Scientist: The target is a DUF3515 family protein from Streptomyces, possibly a single domain of it: MGGTADARPEPDPSGEEARHCRALHVALPDVVNGAKRRAGGRGSEFSASWGRPSVVLRCGVGRPLVAAEGHKSYDPYAPTVEIDDVEWLLEPQRDGSVRCTTSKRRAWVEVTVPKEYMGEAGGISLLTDLADAVKKTVPFGYI

The starting nanobody, numbered sequentially like the target, is: DVQLVESGGGLVQPGGSLRLSCAASESSISGYEMAWYRQGPGEQRELVAVISSRGINMYADSVKGRFTISRDNAKNMVYLLMSNLRPEDTAVYYCNRLLREPWGQGTQVTVSS

The two are predicted to dock like this:
């Protein structure tokens, strides 16, 4: 039962977003929060992970519902922060992890920080290790 | 388990500065990401700034370049230095661990001429 922490299907972006996500996949660092990137399987050009438990990146995930105007889950006060010129929407999950999704960029890049990393193990500040890759490959804009 | 008390608020003119303090007791804040939030009149609480245990500072776009978050783990304190204050910064400011409840009483900041 692979992906028990994330049962969602592999991202399937198209067009411009897919091109940005493929470029991001190539640009991703070998190390995040001191942990090595894990080997990906076939067809995993839109995801990456580091360490155990894993920090998981998924590119092309679609607009988070809390950011979808008109949706019942829309929350204009959803917390966002900017780290090294990359803005992230923060969504705490029921299991204690935090799902962080880029905003104001031309691809929806989601990074899930497992609960084990909250606090002394780096927290959401580990996103600084991904900032250069995102900036180089996923330009400002709206989808 | 940690108890947090905010202080340092007050009335200030536009363009002014204030330093808010967050005193923690009962437990150490070292090792946790700490945050400042604010809630303006008729608004919901919003995240303002975060400081990691490793000293990485993160800010909401609306305050970037004007606010500085800092911490002193030996004194169990978190600070928010607010500069170039604007009327829209008027709010009750709260300190907490990032994305955690419950909330303290906060400290009122009013920016008015």
């Amino acid at each position: 039962m692979g992906g028990t922490a994330d049962a969602r299907p592999e991202p399937d972006p198209s067009g411009e977003e897919a091109r940005h996500c493929r470029a991001l996949h190539v640009a991703l660092p070998d190390v995040v929060n001191g942990a090595k990137r894990r080997a990906g399987g076939r067809g995993s050009e839109f995801s990456a992970s580091w360490g155990r438990p894993s920090v998981v990146l998924r590119c092309g995930v679609g607009r988070p519902l809390v950011a979808a105007e008109g949706h019942k889950s829309y929350d204009p006060y959803a917390p966002t922060v900017e780290i090294d010129d990359v803005e992230w929407l923060l969504e705490p999950q029921r299991d204690g992890s935090v799902r962080c999704t880029t905003s104001k960029r031309r691809a929806w890049v989601e990074v899930t920080v497992p609960k084990e990393y909250m606090g002394e193990a780096g927290g959401i500040s580990l996103l600084t290790d991904l900032a250069d890759a995102v900036k180089k490959t996923v330009p400002f804009g709206y989808i | 388990d940690v108890q947090l008390v905010e202080s340092g608020g007050g009335l200030v003119q536009p363009g002014g500065s204030l330093r808010l303090s967050c005193a923690a007791s009962e437990s150490s804040i070292s090792g946790y990401e700490m945050a400042w939030y604010r809630q303006g009149p008729g608004e919901q609480r919003e995240l303002v700034a975060v400081i990691s245990s490793r000293g990485i500072n993160m800010y909401a776009d609306s305050v970037k370049g004007r606010f500085t978050i800092s911490r002193d783990n030996a004194k169990n304190m978190v600070y928010l230095l607010m500069s170039n204050l604007r009327p829209e910064d008027t709010a009750v400011y709260y300190c907490n661990r990032l994305l955690r409840e419950p909330w303290g009483q906060g400290t009122q900041v009013t920016v008015s001429s």

Colleague: Every structure and binding outcome here comes from computation rather than experiment.

Scientist: The first design is S30L/R54L. The binder's S30, in CDR1, has no steady contact, and R54, in CDR2, grazes target S125. How does it bind compared with the starting nanobody?

Colleague: Far more weakly, by prediction, so the start remains the incumbent. The design has no reliable placement on the target. Exposed leucines may suit these loops poorly, but the edits' effects cannot be separated.

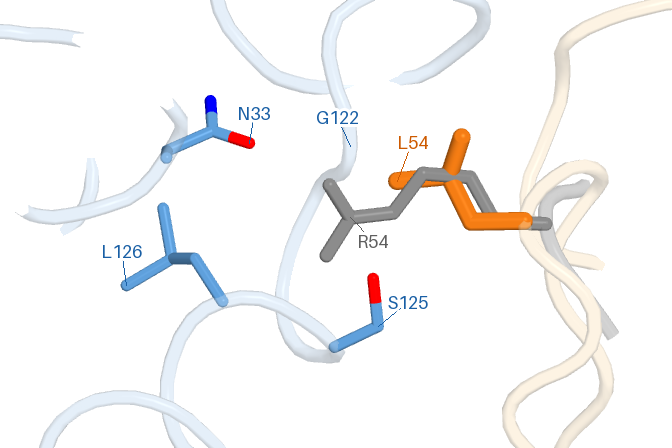
R54L near target N33, G122, S125 and L126, with the old side chain gray, the new one orange and target residues blue. Dashes in these pictures mark polar contacts in a single prediction; the text follows the consensus of the predictions, so the two can differ.

Scientist: In CDR3, L98 rests against I124 on a target helix. Does L98Q improve recognition?

Colleague: No, predicted recognition worsens sharply, and the edit is dropped. The binding arrangement becomes uncertain. Leucine offers isoleucine a hydrophobic partner, whereas glutamine's amide would probably be partly buried without hydrogen bonds to compensate.

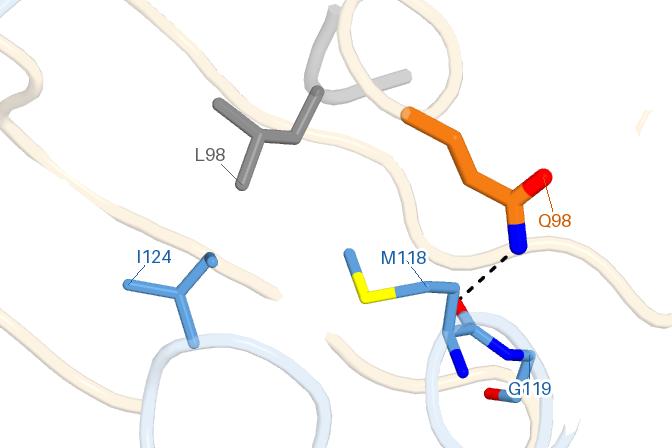
L98Q with target M118, G119 and I124.

Scientist: N57, in CDR2, makes no lasting contact with the target. Say we engineer in N57R. Gain, loss or no real change?

Colleague: A predicted gain, and this becomes the incumbent. R57 makes no lasting contact either, so the contacts don't explain the improvement.

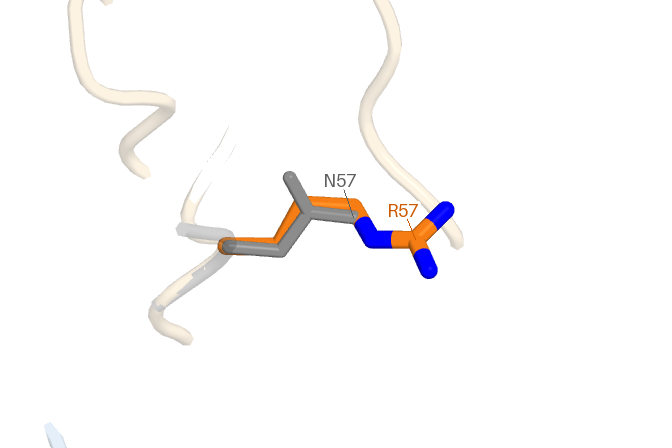
N57R, with no target residue close enough to be drawn.

Scientist: Next is G31N/R54Q. In CDR1, G31 forms a backbone-to-backbone hydrogen bond with target E120, while R54 brushes target N33, G122 and S125. Does the pair make a weaker binder?

Colleague: No, a stronger one in the prediction, and both edits are carried forward. N31 only skims target G119, E120 and A121, without that hydrogen bond, and Q54 has no steady contact. Nothing there accounts for the gain, and neither edit can be credited alone.

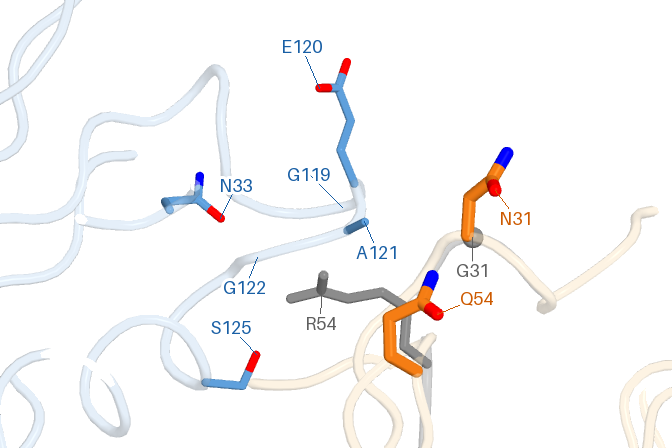
G31N/R54Q with target N33, G119, E120, A121, G122 and S125.

Scientist: L99, in CDR3, lies against target P92 and V98. Would L99F bind more weakly than the incumbent, or more strongly?

Colleague: Much more strongly, the prediction says, making it the new incumbent. F99 keeps those partners and also reaches target P79 and L90. The broad aromatic ring probably covers more of this hydrophobic patch, which is built from strand residues and a loop proline.

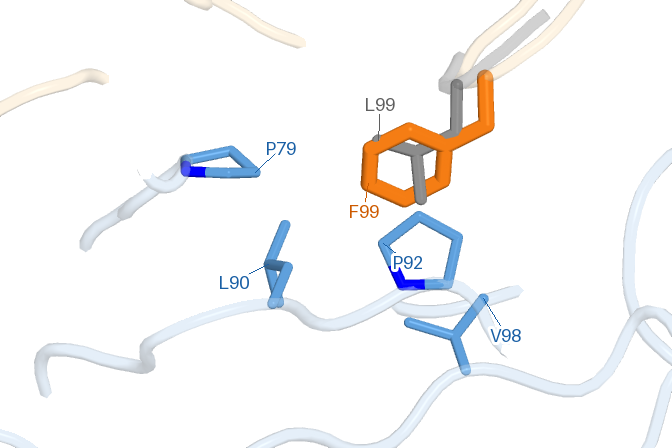
L99F with target P79, L90, P92 and V98.

Scientist: The binder's E33, in CDR1, sits against target G123 and I124 and hydrogen-bonds to the backbone of I124 and S125. How does E33D compare with the incumbent?

Colleague: It is predicted to bind far more weakly and is set aside. D33 retains only the hydrogen bond to I124. Elsewhere, binder I56 picks up target T128, while binder M58 loses S125. The charge is unchanged, so reach is the likely issue: glutamate seems long enough to meet the backbone NH groups at the start of the helix, and aspartate is a methylene shorter.

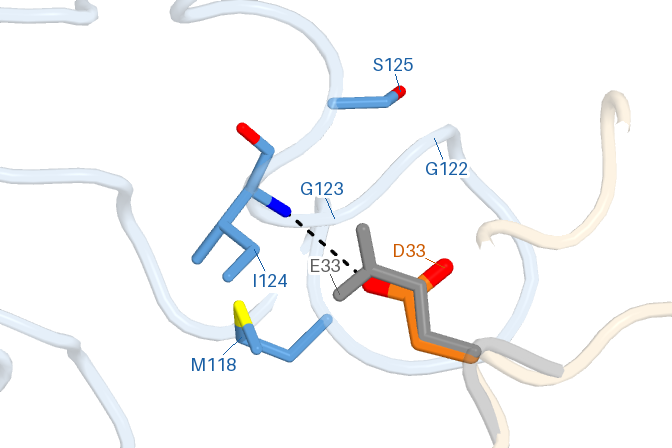
E33D with target M118, G122, G123, I124 and S125.

Scientist: Back in CDR2, Q54 has no regular partner on the target. Does Q54K improve recognition?

Colleague: No, predicted recognition is about the same, so Q54 stays. K54 finds no regular partner either. The side chain probably faces solvent, where either polar residue is comfortable.

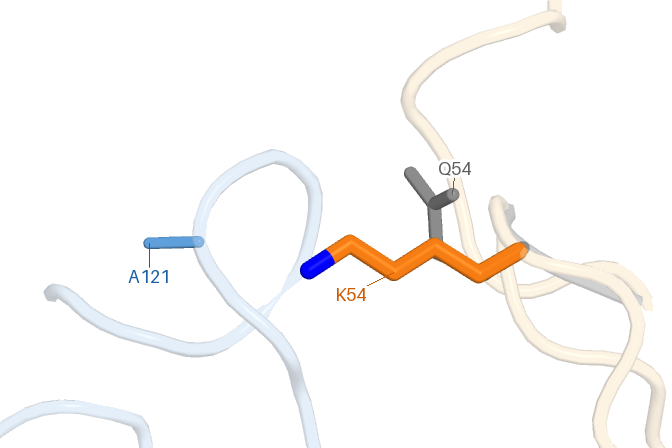
Q54K with target A121.

Scientist: Say we put in L98T, replacing the CDR3 leucine that meets target I124. Gain, loss or no real change?

Colleague: A large predicted loss, so leucine stays. T98 gives up I124 and just brushes target M118, although binder Y32 gains contact with E120. Taken with L98Q, this suggests the position needs both hydrophobic character and enough length to reach I124.

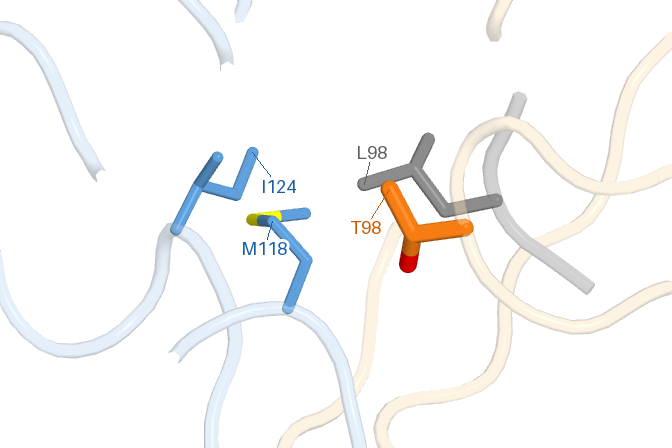
L98T with target M118 and I124.

Scientist: In the incumbent, I56 of CDR2 leans on target S125. Does I56L weaken binding?

Colleague: No, modelled binding is essentially unchanged, and I56 is retained. L56 leans on the same serine. This contact apparently accepts either branching pattern in a hydrophobic side chain of that size.

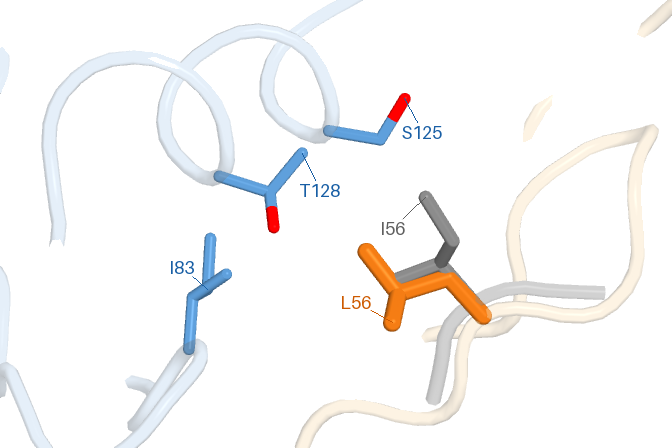
I56L with target I83, S125 and T128.

Scientist: Y59, also in CDR2, pairs its backbone with that of E82 on a target strand. Would Y59K bind more weakly or more strongly?

Colleague: More weakly, by prediction, so it is not kept. K59 preserves the backbone hydrogen bond, but binder L47 loses target V81. Binder D61 also ends up farther from the like-charged E82, which should if anything help. Tyrosine may support the local shape that holds L47 against the target.

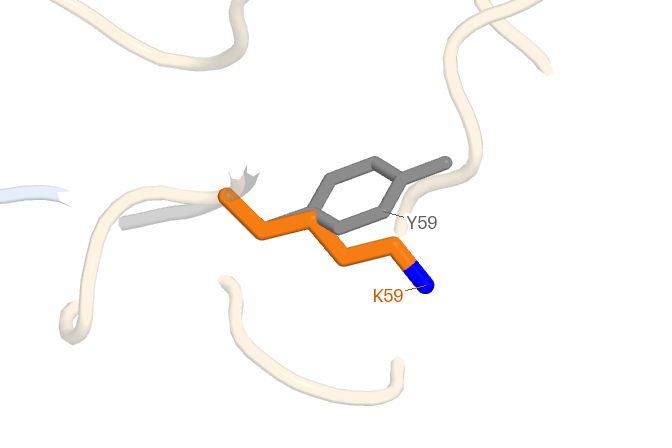
Y59K, with no target residue near enough to be shown.

Scientist: Now N31G/E33N, both in CDR1. N31 lightly touches target G119 and E120. E33 contacts G123 and I124 and bonds to the backbone of I124 and S125. How does this design compare with the incumbent?

Colleague: Predicted binding is far weaker, with no dependable docking arrangement, and both edits are discarded. Earlier designs dock with G31, which casts suspicion on the shorter, uncharged N33. That fits E33D, though this design doesn't isolate the cause.

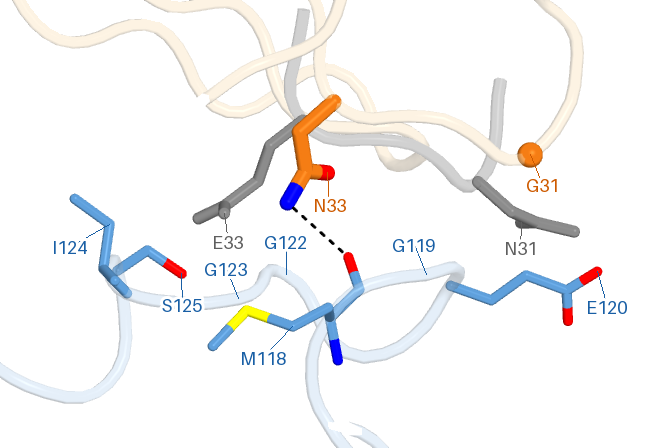
N31G/E33N with target M118, G119, E120 and G122 through S125.

Scientist: Y32, in CDR1, lies against target G119, and F99 covers P79, L90, P92 and V98. Does Y32Q/F99M improve recognition?

Colleague: No, computed recognition is much worse, and the incumbent stands. Q32 only grazes G119, while M99 holds L90 and P92 but loses P79 and V98. Each edit trades a flat ring for a flexible chain that covers less of the target, so either or both could be responsible.

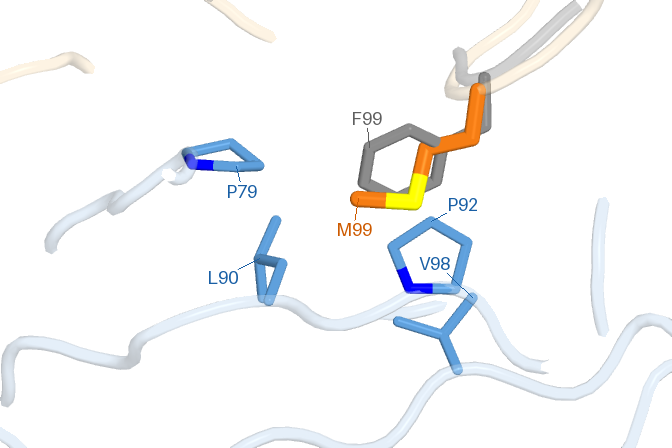
F99M with target P79, L90, P92 and V98.

Scientist: Say we make I56N/M58F in CDR2. I56 touches target S125, and M58 nestles among V81, I83, I124 and S125. Gain, loss or no real change?

Colleague: The prediction is a large loss, so neither is adopted. N56 has no steady contact. F58 keeps V81, I83 and S125 but exchanges I124 for T128. Binder Y32 also gains E120, and D61 is no longer close to E82. Flexible methionine may fit between strand and helix better than a rigid ring, but the lost contact at position 56 could matter too.

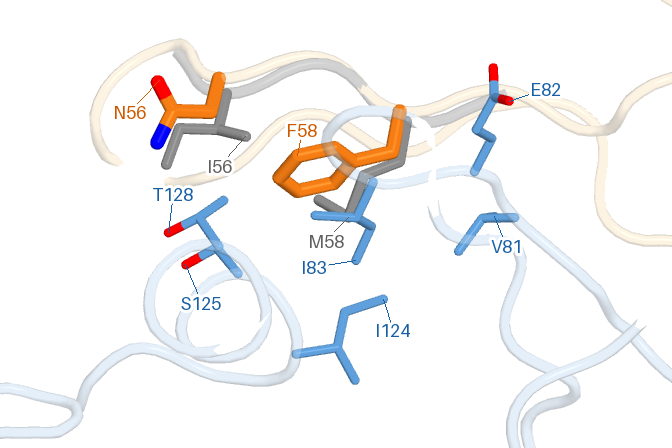
I56N/M58F with target V81, E82, I83, I124, S125 and T128.

Scientist: V50, in CDR2, is only just in touch with target V81. Does V50W make a weaker binder?

Colleague: Yes, far weaker in the prediction, and valine stays. No trustworthy complex emerges. Valine's light contact need not mean there is spare room, and tryptophan probably crowds the neighboring interface.

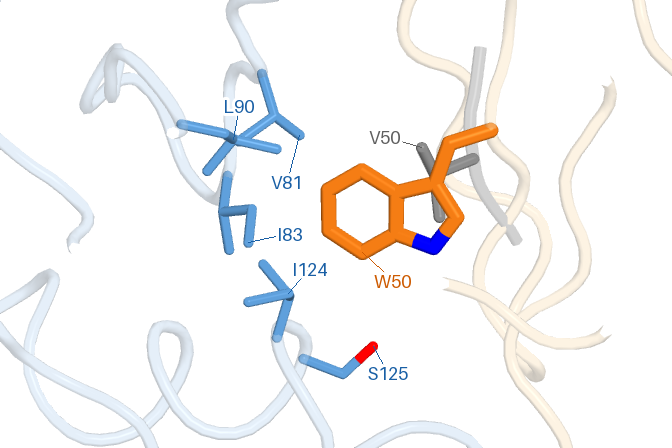
V50W with target V81, I83, L90, I124 and S125.

Scientist: Consider S52R/L98F. S52, in CDR2, skims target S125, and L98 sits against I124. Would it bind more weakly than the incumbent, or more strongly?

Colleague: Much more weakly, as modelled, so it is rejected. Its position on the target is uncertain. Both edits add bulk near the same helix, so crowding is plausible, but phenylalanine at 98 cannot be judged separately.

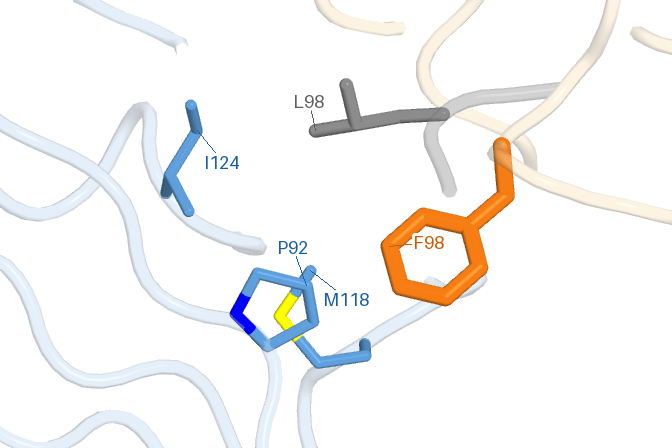
L98F laid onto the earlier design's pose, with target P92, M118 and I124.

Scientist: In S52N/S53R, that same S52 beside target S125 changes along with its CDR2 neighbor S53, which has no steady contact. How does it compare with the incumbent?

Colleague: It is expected to bind far more weakly and is not carried forward. N52 presses against S125 and hydrogen-bonds to it, and R53 bonds to the backbone of target E120. However, binder E33 loses its side-on contact with I124, I56 loses S125, and F99 loses P79. The new bonds may come at the price of shifting the binder out of a better fit.

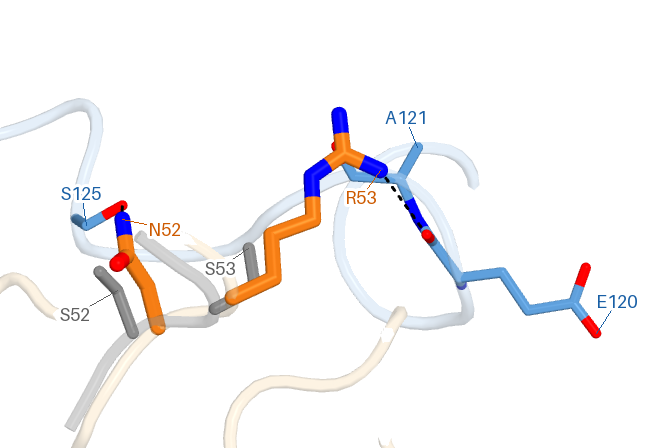
S52N/S53R with target E120, A121 and S125.

Scientist: Which design comes out best overall?

Colleague: The one carrying G31N/R54Q/N57R/L99F, which has a confidently modelled interface and is predicted to bind far better than the start: DVQLVESGGGLVQPGGSLRLSCAASESSISNYEMAWYRQGPGEQRELVAVISSQGIRMYADSVKGRFTISRDNAKNMVYLLMSNLRPEDTAVYYCNRLFREPWGQGTQVTVSS

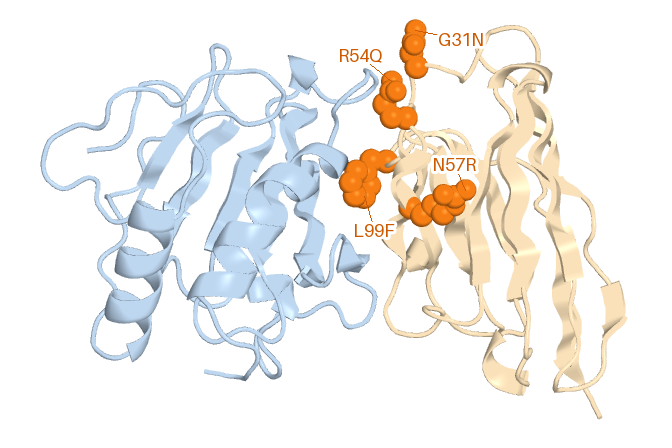
The whole final complex, with the target pale blue, the binder pale orange and side chains that differ from the start as orange spheres.

Scientist: What does this target want from a binder?

Colleague: The predictions favor close hydrophobic coverage with a precisely placed polar anchor. On the binder, that means phenylalanine at 99 over target P79, L90, P92 and V98, leucine at 98 against I124, and glutamate at 33 reaching the backbone of I124 and S125. The best design also keeps M58 between the target's strand and helix and Y32 against G119, though neither is changed alone. Position 56 accepts isoleucine or leucine.

Binder Y59 pairs with the backbone of target E82 and fares better than lysine. The framework contributes too, although no edit probes it: E43 and Q44 meet target Y77, L47 meets P79 and V81, K64 forms a salt bridge with E82, and D61 forms one with K104 despite lying near the acidic E82 and E87. N31, Q54 and R57 accompany predicted gains without a clear explanation, and lysine serves about as well at 54.

The predictions argue against shortening E33, putting polar residues at 98 or placing tryptophan at 50, and they counsel caution about enlarging S52, where both paired designs fare poorly. They favor extending hydrophobic contact where there is room, and preserving the existing fit over adding hydrogen bonds that disturb it.